# Minibinder substitutions against a carrier domain-containing protein

The binder covered a mostly helical face of the target, a carrier domain-containing protein. Nonpolar side chains made up much of this surface, with serines among them and acidic residues around the edge. All structures and binding outcomes here came from computational prediction, and none was measured experimentally.

Target sequence: MTASRPLPGDQAETEIRGWLIDRLSESLSRPRHEINPDMPFIECGLDSVAALSLFGDIEEKFGLYLEPAIAWEYHPTVTAMAAYLASEAGASA

Starting 93-residue minibinder: SRRLYRKYRRLYRRDRVRKLRRIVRRAKRRARRLSRRQQRRLASLHRIIVSYYLRKWAEEAGEPFDSADFADLSLEELDEIIEEAEAAAEAEQ

Modelled complex:
Amino acid sequence: MTASRPLPGDQAETEIRGWLIDRLSESLSRPRHEINPDMPFIECGLDSVAALSLFGDIEEKFGLYLEPAIAWEYHPTVTAMAAYLASEAGASA
Amino acid sequence: SRRLYRKYRRLYRRDRVRKLRRIVRRAKRRARRLSRRQQRRLASLHRIIVSYYLRKWAEEAGEPFDSADFADLSLEELDEIIEEAEAAAEAEQ
């Protein structure tokens, strides 16, 4: 039995944060606990090729398009991006 | 491009320019293997990265910064600006 069926904004945000941390952990070859979800992506050690791959993964999972300037300027951390993506997922309902 | 170097010349320090140079050179090398669409997205991401650090350094210095200056630059144009800044910083140090 799944633990719960979350509301889009609350539980979706938590799940998305975990997913983003997993993607960064893979991309940076670092354990999850070393990923600071409040550090800007640019300062995490992602180069632009890795960032392009991350944007592609997000676009595929959520069925949306990410304009790079808007994405990183307004949602520069895992925490901020997760909140944005959770909001976008709820809005489509 | 030489205009943007002169406009932001006070922000260019040797250690900072080396950091930006590494980022752009790695991406430029990998861009040769990407589609034209992916190359445009990569240039957009590099614009964001360069703008992020220049804005951060301008803020630390109490200097103005206008991100629109970088809105339409290609990877090659960004590389040229940073290369000129690196050469000038080394000559003045």
């Amino acid at each position: 039995m799944t633990a719960s069926r979350p509301l889009p904004g609350d539980q979706a945000e938590t799940e998305i944060r975990g997913w983003l941390i997993d993607r960064l952990s893979e991309s940076l070859s670092r354990p999850r606990h070393e990923i600071n979800p409040d550090m800007p992506f640019i300062e995490c050690g992602l180069d632009s090729v890795a960032a392009l791959s991350l944007f592609g993964d997000i676009e595929e999972k959520f069925g949306l398009y990410l304009e790079p300037a808007i994405a990183w300027e307004y949602h520069p951390t895992v925490t901020a991006m997760a909140a944005y993506l959770a909001s976008e997922a709820g809005a489509s309902a | 491009s030489r205009r943007l170097y002169r406009k932001y010349r006070r922000l260019y320090r040797r250690d900072r320019v080396r950091k930006l140079r590494r980022i752009v050179r790695r991406a430029k090398r990998r861009a040769r293997r990407l589609s034209r669409r992916q190359q445009r997205r990569l240039a957009s991401l590099h614009r964001i990265i360069v703008s992020y650090y220049l804005r951060k350094w301008a803020e630390e210095a109490g200097e103005p910064f206008d991100s629109a200056d970088f809105a339409d630059l290609s990877l090659e144009e960004l590389d040229e600006i940073i290369e000129e800044a690196e050469a000038a910083a080394e000559a003045e140090q």

In the starting model, the binder's helix 3 lay across the target's Ile42, Ser48, Leu52, Phe55 and Pro68, while helix 2 reached the target's Asp47 and Val49. Each mutant was built from the running best and compared with it. All substitutions were made in the binder.

## Helix 3 at the target's Leu52 and Ser48

The first mutant combined R41L and H46Y in helix 3, and it ranked worse than the starting design. The binder's Arg41 had touched the target's Leu52, formed a salt bridge with its Glu59 and hydrogen-bonded to its Leu66 backbone. Binder His46 had hydrogen-bonded to target Ser48. The mutant could not be placed reliably on the target, so neither substitution could be singled out.

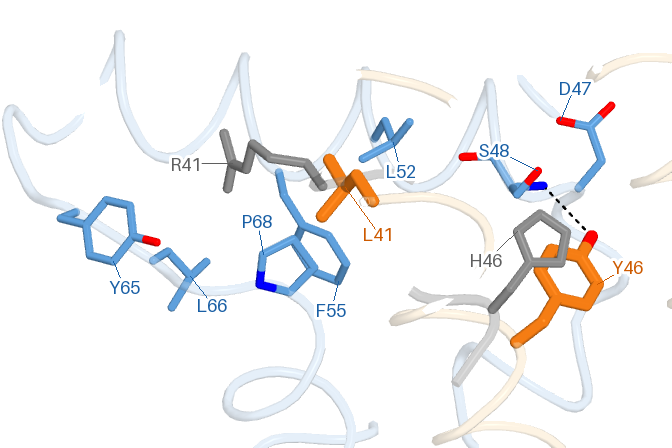
R41L and H46Y near target Ser48, Leu52, Phe55 and Leu66, with old side chains in gray, new ones in orange and target residues in blue. Each close-up shows one of several predicted models, with close polar atoms joined by dashes; a bond that most other predictions lack is treated as absent in the text.

With R41M alone, predicted affinity increased, and this mutant became the running best. Methionine gave up arginine's polar bonds but kept the contact with target Leu52 and added target Phe55 and Pro68. A flexible, nonpolar chain probably suited this hydrophobic patch. The binder's Arg37 took over the salt bridge to target Glu59, and binder Leu45 reached target Trp72.

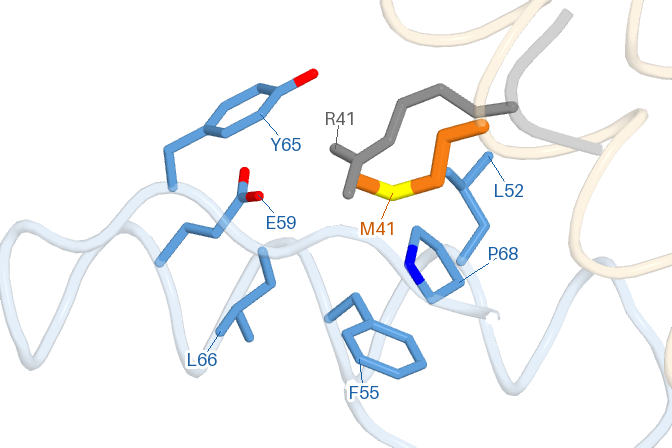
R41M among target Leu52, Phe55, Glu59 and Pro68.

Adding Q38R and H46T gave a mutant that outperformed the running best in silico, and both were carried forward. Binder position 38 only grazed target Leu52 as glutamine, and Leu52 and Gly56 as arginine. Binder His46 had by then been only loosely in touch with target Ser48, whereas Thr46 hydrogen-bonded to it. That bond was a plausible source of the gain, although the substitutions were not separated.

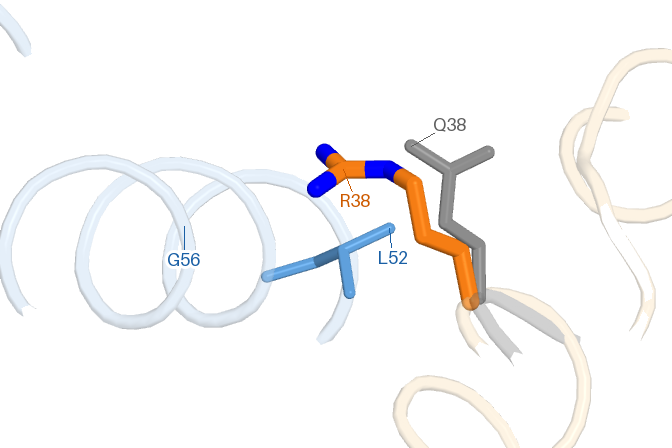
Q38R beside target Leu52 and Gly56.

## The Val49 and Ile42 sides of the target site

R30F and L42F together ranked far worse. The binder's Arg30, in helix 2, had rested on target Val49, and its Leu42, in helix 3, had lain against target Ser48, Val49 and Leu52. With two phenylalanines the model found no dependable binding position. The rings may have crowded the area around the target's valine.

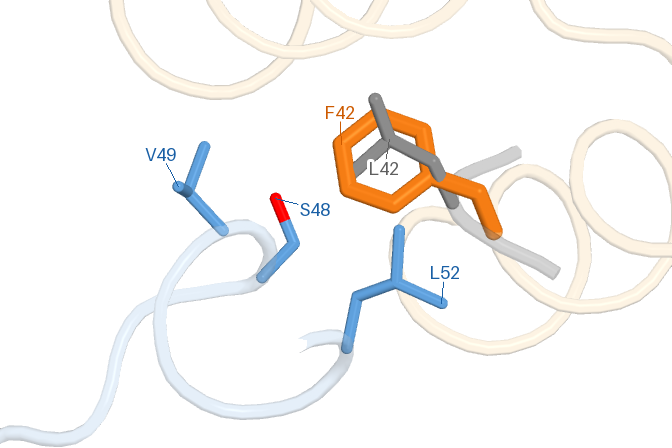
L42F next to target Ser48, Val49 and Leu52.

The helix 3 substitutions R40M, S44I and Y52W left predicted affinity about the same and were not retained. Binder position 40 stayed off the target, while Ile44 turned a marginal contact with target Pro68 into a firmer one. Binder Trp52 covered target Ile42 and Glu43 as tyrosine had, but without the hydrogen bond to Glu43. Other nonpolar contacts disappeared, including that of binder Met41 with target Phe55, so gains and losses may have cancelled.

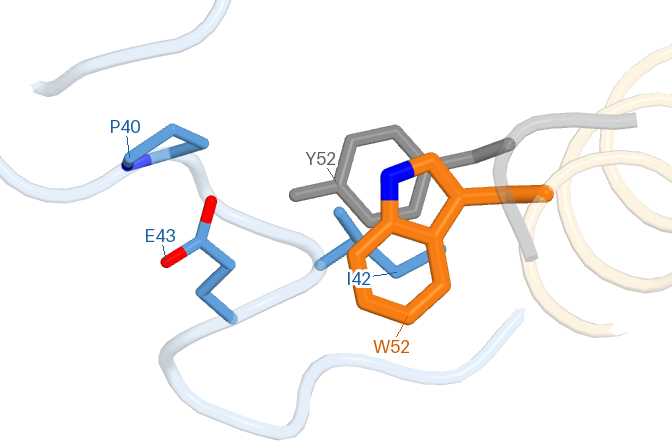
Y52W near target Pro40, Ile42 and Glu43.

A mutant with R16T and K28M in helix 2 and I82L in helix 5 ranked better and became the running best. None of these positions touched the target consistently, before or after. Binder Ile23 gained contact with target Asp47, while binder Ile49, Tyr52 and Tyr53 lost interactions with target Trp72, Glu43 and Ile42, respectively. The contacts did not explain the gain, which may have reflected an indirect effect on the binder's fold.

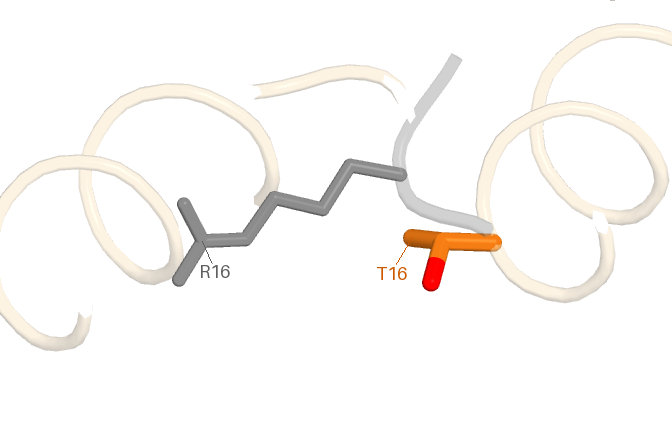
R16T, with no target residue close enough to be drawn.

R30E made no appreciable difference to the ranking and was not kept. Binder Glu30 leaned on target Val49 just as arginine had. The contact probably relied on the side chain's carbon stem rather than its charge.

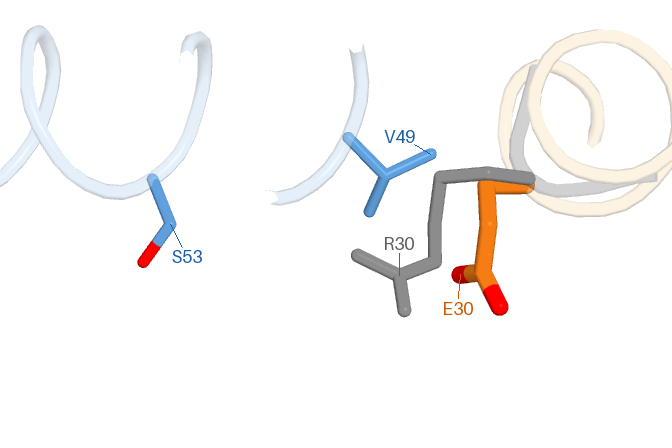
R30E beside target Val49 and Ser53.

## The central helix and its surroundings

Predicted affinity decreased with R37L, R38K and L45M, all in helix 3. Binder Leu37 lost arginine's salt bridge to target Glu59 and its contact with target Tyr65, while Lys38 remained peripheral. Binder Met45 kept most of leucine's partners but exchanged target Trp72 for Ser48, and binder Met41 lost target Pro68. Hydrogen bonds gained by binder Tyr52 and Tyr53 apparently did not compensate. Either the lost charge pair or the rearranged nonpolar center could have been responsible.

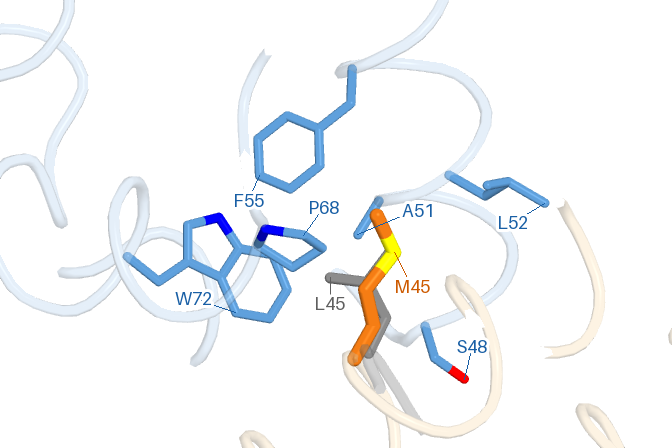
L45M among target Ala51, Leu52, Phe55, Pro68 and Trp72.

The combination of Y53H and A61L in helix 3 with S67P in helix 4 ranked level with the running best. None of these binder positions had a lasting target contact in either form, which was consistent with the outcome. Binder Met41 newly touched target Glu59, and the substitutions were dropped.

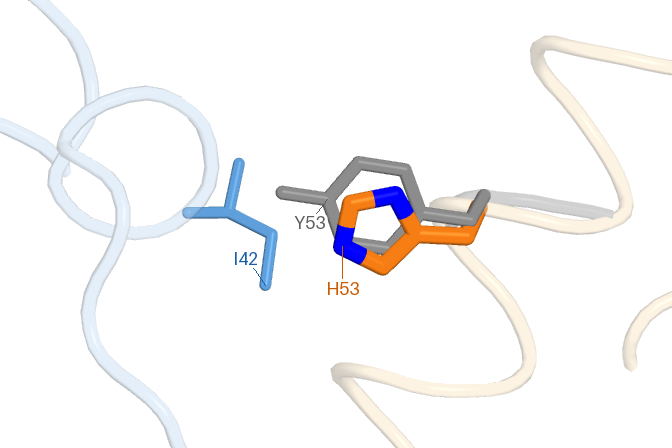
Y53H near target Ile42.

A27F, A31G and A71R were expected to reduce affinity sharply. Binder Ala27, in helix 2, had just brushed target Ser48 and Val49, whereas Ala31 in the same helix and Ala71 in helix 4 had no stable contact. The mutant's position on the target was uncertain. Phenylalanine may have been too large for the gap, or glycine may have destabilized the helix.

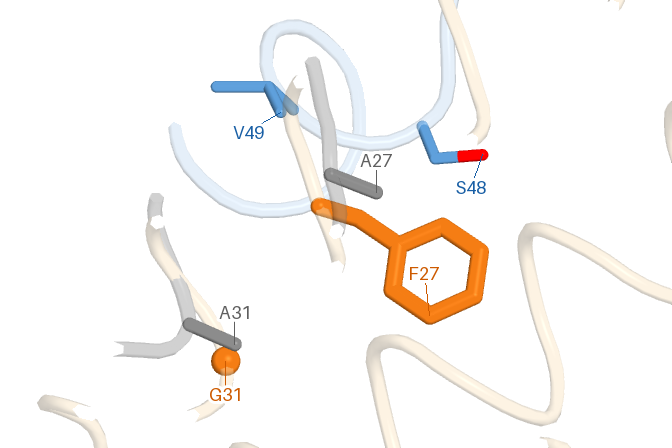
A27F and A31G near target Ser48 and Val49.

R30E, R38Q and the loop substitution E63L produced essentially no change in predicted affinity and were set aside. Binder Glu30 again rested on target Val49, Gln38 skimmed target Leu52, and position 63 stayed clear of the interface. Because restoring glutamine at position 38 had no evident cost, the earlier gain more likely came from H46T.

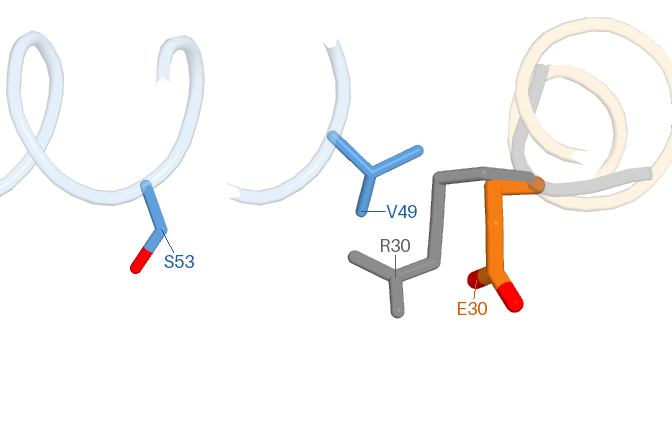
R30E near target Val49 and Ser53.

On its own, Y53H performed much like the running best in silico and was not adopted. Neither tyrosine nor histidine at this binder position held a steady contact with the target. A salt bridge appeared between binder Arg38 and target Glu59 without a detectable benefit.

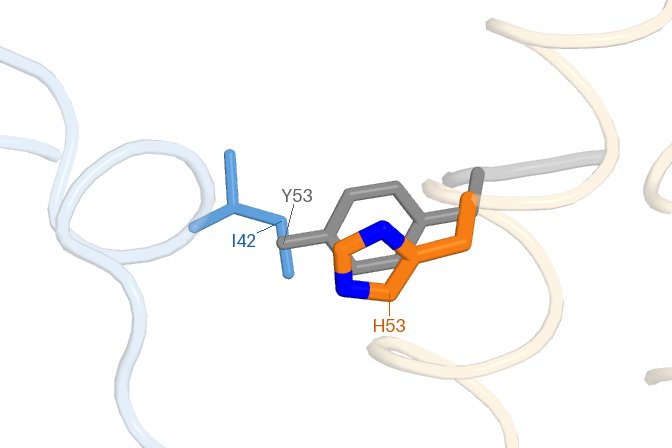
Y53H alongside target Ile42.

Pairing L42F with S44N caused a large decrease in predicted affinity. Binder Phe42 touched the same target residues as leucine, namely Ser48, Val49 and Leu52, and position 44 shifted its faint contact from target Pro68 to Ala69. Despite some gains elsewhere along helix 3, binder Ile23 and Arg26 lost their packing against target Asp47, and binder Met41 left target Phe55. The larger ring may have displaced the binder. Both mutants containing L42F fared very poorly, although it was never tested alone.

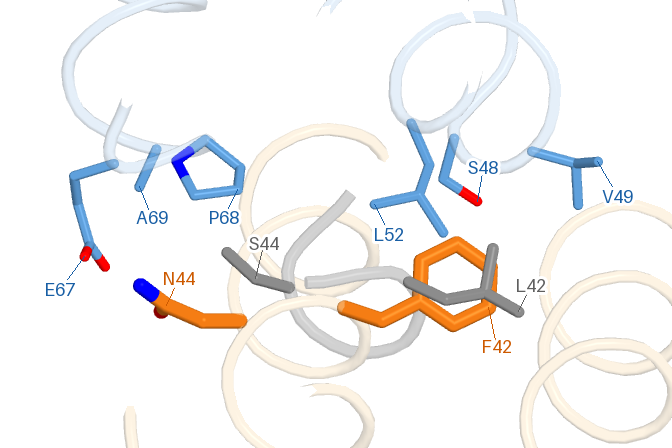
L42F and S44N with target Ser48, Val49, Leu52, Pro68 and Ala69.

## The target's Ile42–Ser48 edge and outlying binder positions

The ranking was essentially unchanged by Y52Q, which was not carried forward. Binder Gln52 kept tyrosine's contact with target Ile42, left Glu43 and hydrogen-bonded to target Trp72. Binder Ile49 and Tyr53 gained contacts at this end of the site. Toward the other end, the salt bridge from binder Arg37 to target Glu59 was lost, as were contacts with target Leu52 and Phe55. Neither an aromatic ring at position 52 nor that salt bridge appeared indispensable.

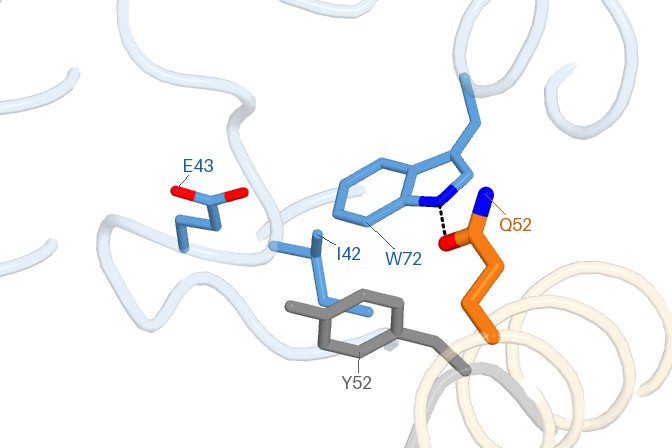
Y52Q among target Ile42, Glu43 and Trp72.

The mutant carrying R37M and Y52R underperformed by a wide margin in silico. Binder Arg52 stayed against target Ile42 and formed a salt bridge with target Glu43. Binder Met37, however, only grazed target Glu59 and no longer reached Tyr65, and binder Ile23 lost target Asp47. Both mutants with a nonpolar residue at position 37 ranked worse, suggesting that arginine suited the acidic surface nearby, but Y52R could also have contributed.

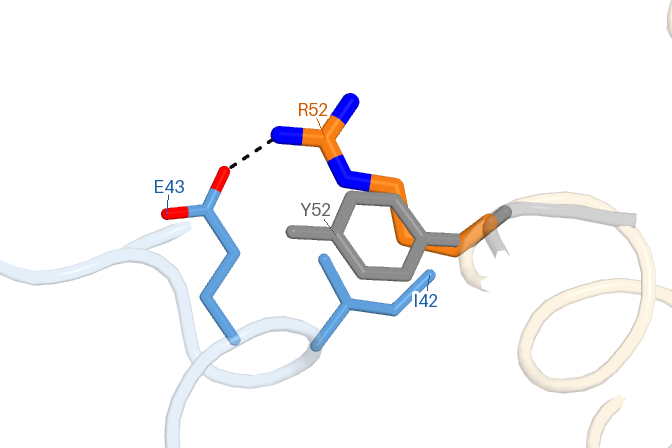
Y52R beside target Ile42 and Glu43.

T16I with I49E ranked worse. Binder position 16 remained away from the target. Binder Ile49 had lain against target Ile42, Asp47 and Ser48, whereas Glu49 lost Ile42 and made hydrogen bonds to Ser48, including its backbone. Binder Ile23 and Arg26 also stopped packing against target Asp47. A carboxylate beside that aspartate, in place of a nonpolar contact, was the likely cost.

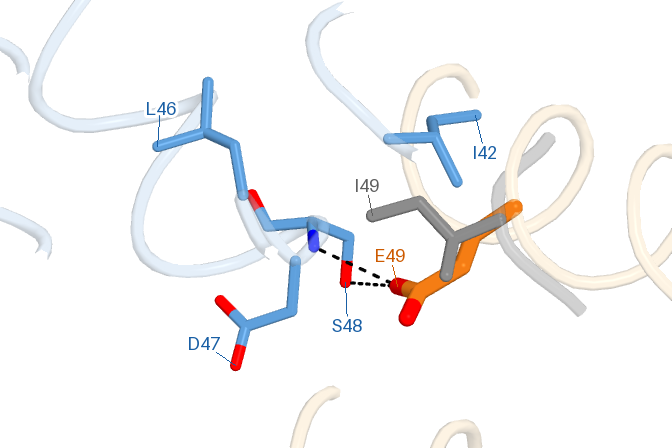
I49E near target Ile42, Leu46, Asp47 and Ser48.

E92A, near the end of helix 5, was neutral for predicted affinity and was not kept. Neither side chain engaged the target. Binder Tyr52 regained its hydrogen bond to target Glu43 with no apparent advantage.

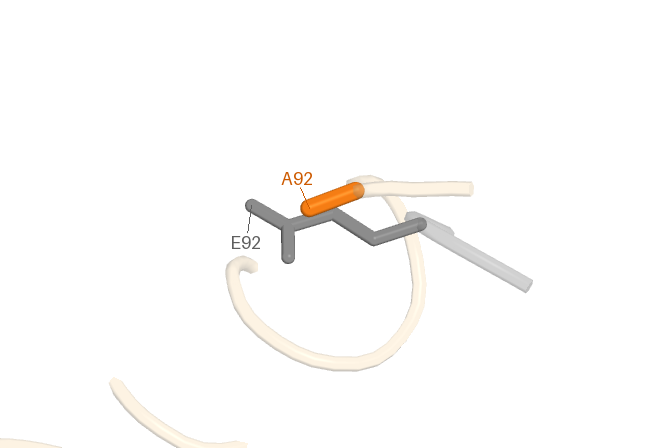
E92A, with no target residue within drawing range.

Combined, R30E and Y52Q ranked about the same as the running best, which stayed in place. Binder Glu30 preserved the contact with target Val49, and Gln52 again touched target Ile42 and hydrogen-bonded to Trp72. The surrounding contacts shifted much as they had with Y52Q alone.

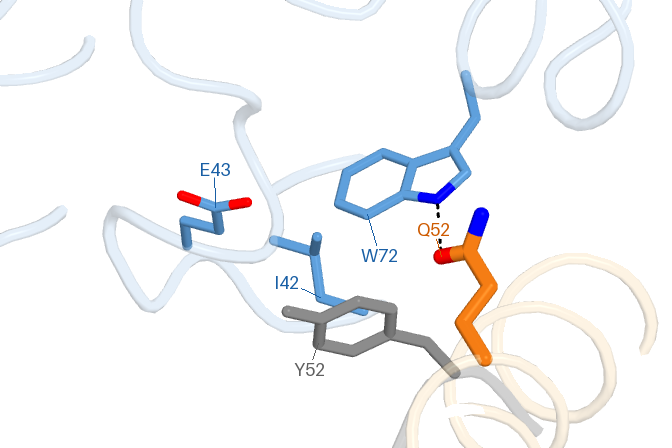
Y52Q with target Ile42, Glu43 and Trp72.

## The complete interface

The best design overall carried R16T, K28M, Q38R, R41M, H46T and I82L. It ranked far better than the starting design, and its interface was predicted with confidence.

Final sequence: SRRLYRKYRRLYRRDTVRKLRRIVRRAMRRARRLSRRRQRMLASLTRIIVSYYLRKWAEEAGEPFDSADFADLSLEELDEILEEAEAAAEAEQ

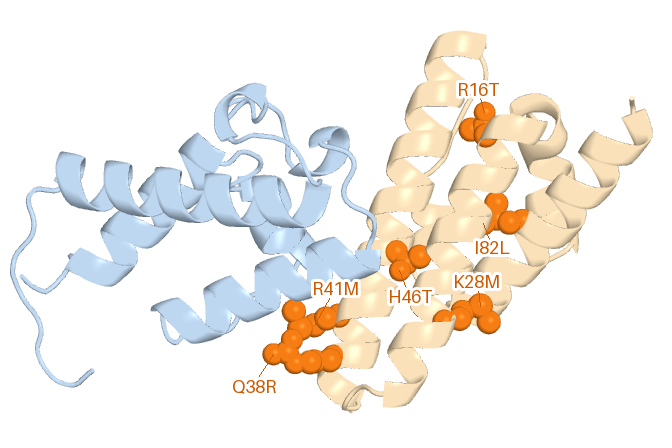
The whole final complex, with the target in pale blue, the binder in pale orange and side chains that differ from the start as orange spheres.

The predictions favored a nonpolar face on the binder's helix 3. Binder Met41, Leu45 and Ile48 together covered the target's Leu52, Phe55, Pro68 and Trp72, and methionine at position 41 was the only gain traced to a single substitution. Binder Leu42 fitted against target Ser48, Val49 and Leu52, and binder Ile49 against target Ile42, Asp47 and Ser48.

Around this core, the favored design had a small hydroxyl-bearing residue, Thr46, bonded to target Ser48. Binder Arg26 and Arg37 paired with target Asp47 and Glu59, and binder Ile23 also lay against Asp47. Binder positions 30, 38, 52 and 53 were more permissive: position 30 accepted either charge, and position 52 accepted tyrosine, tryptophan or glutamine.

The features to avoid were inferred from mutants with several substitutions and were therefore less certain. The predictions disfavored bulky aromatic rings at binder position 42 and possibly 27, nonpolar replacements for Arg37, and an acidic side chain at position 49 beside the target's Asp47.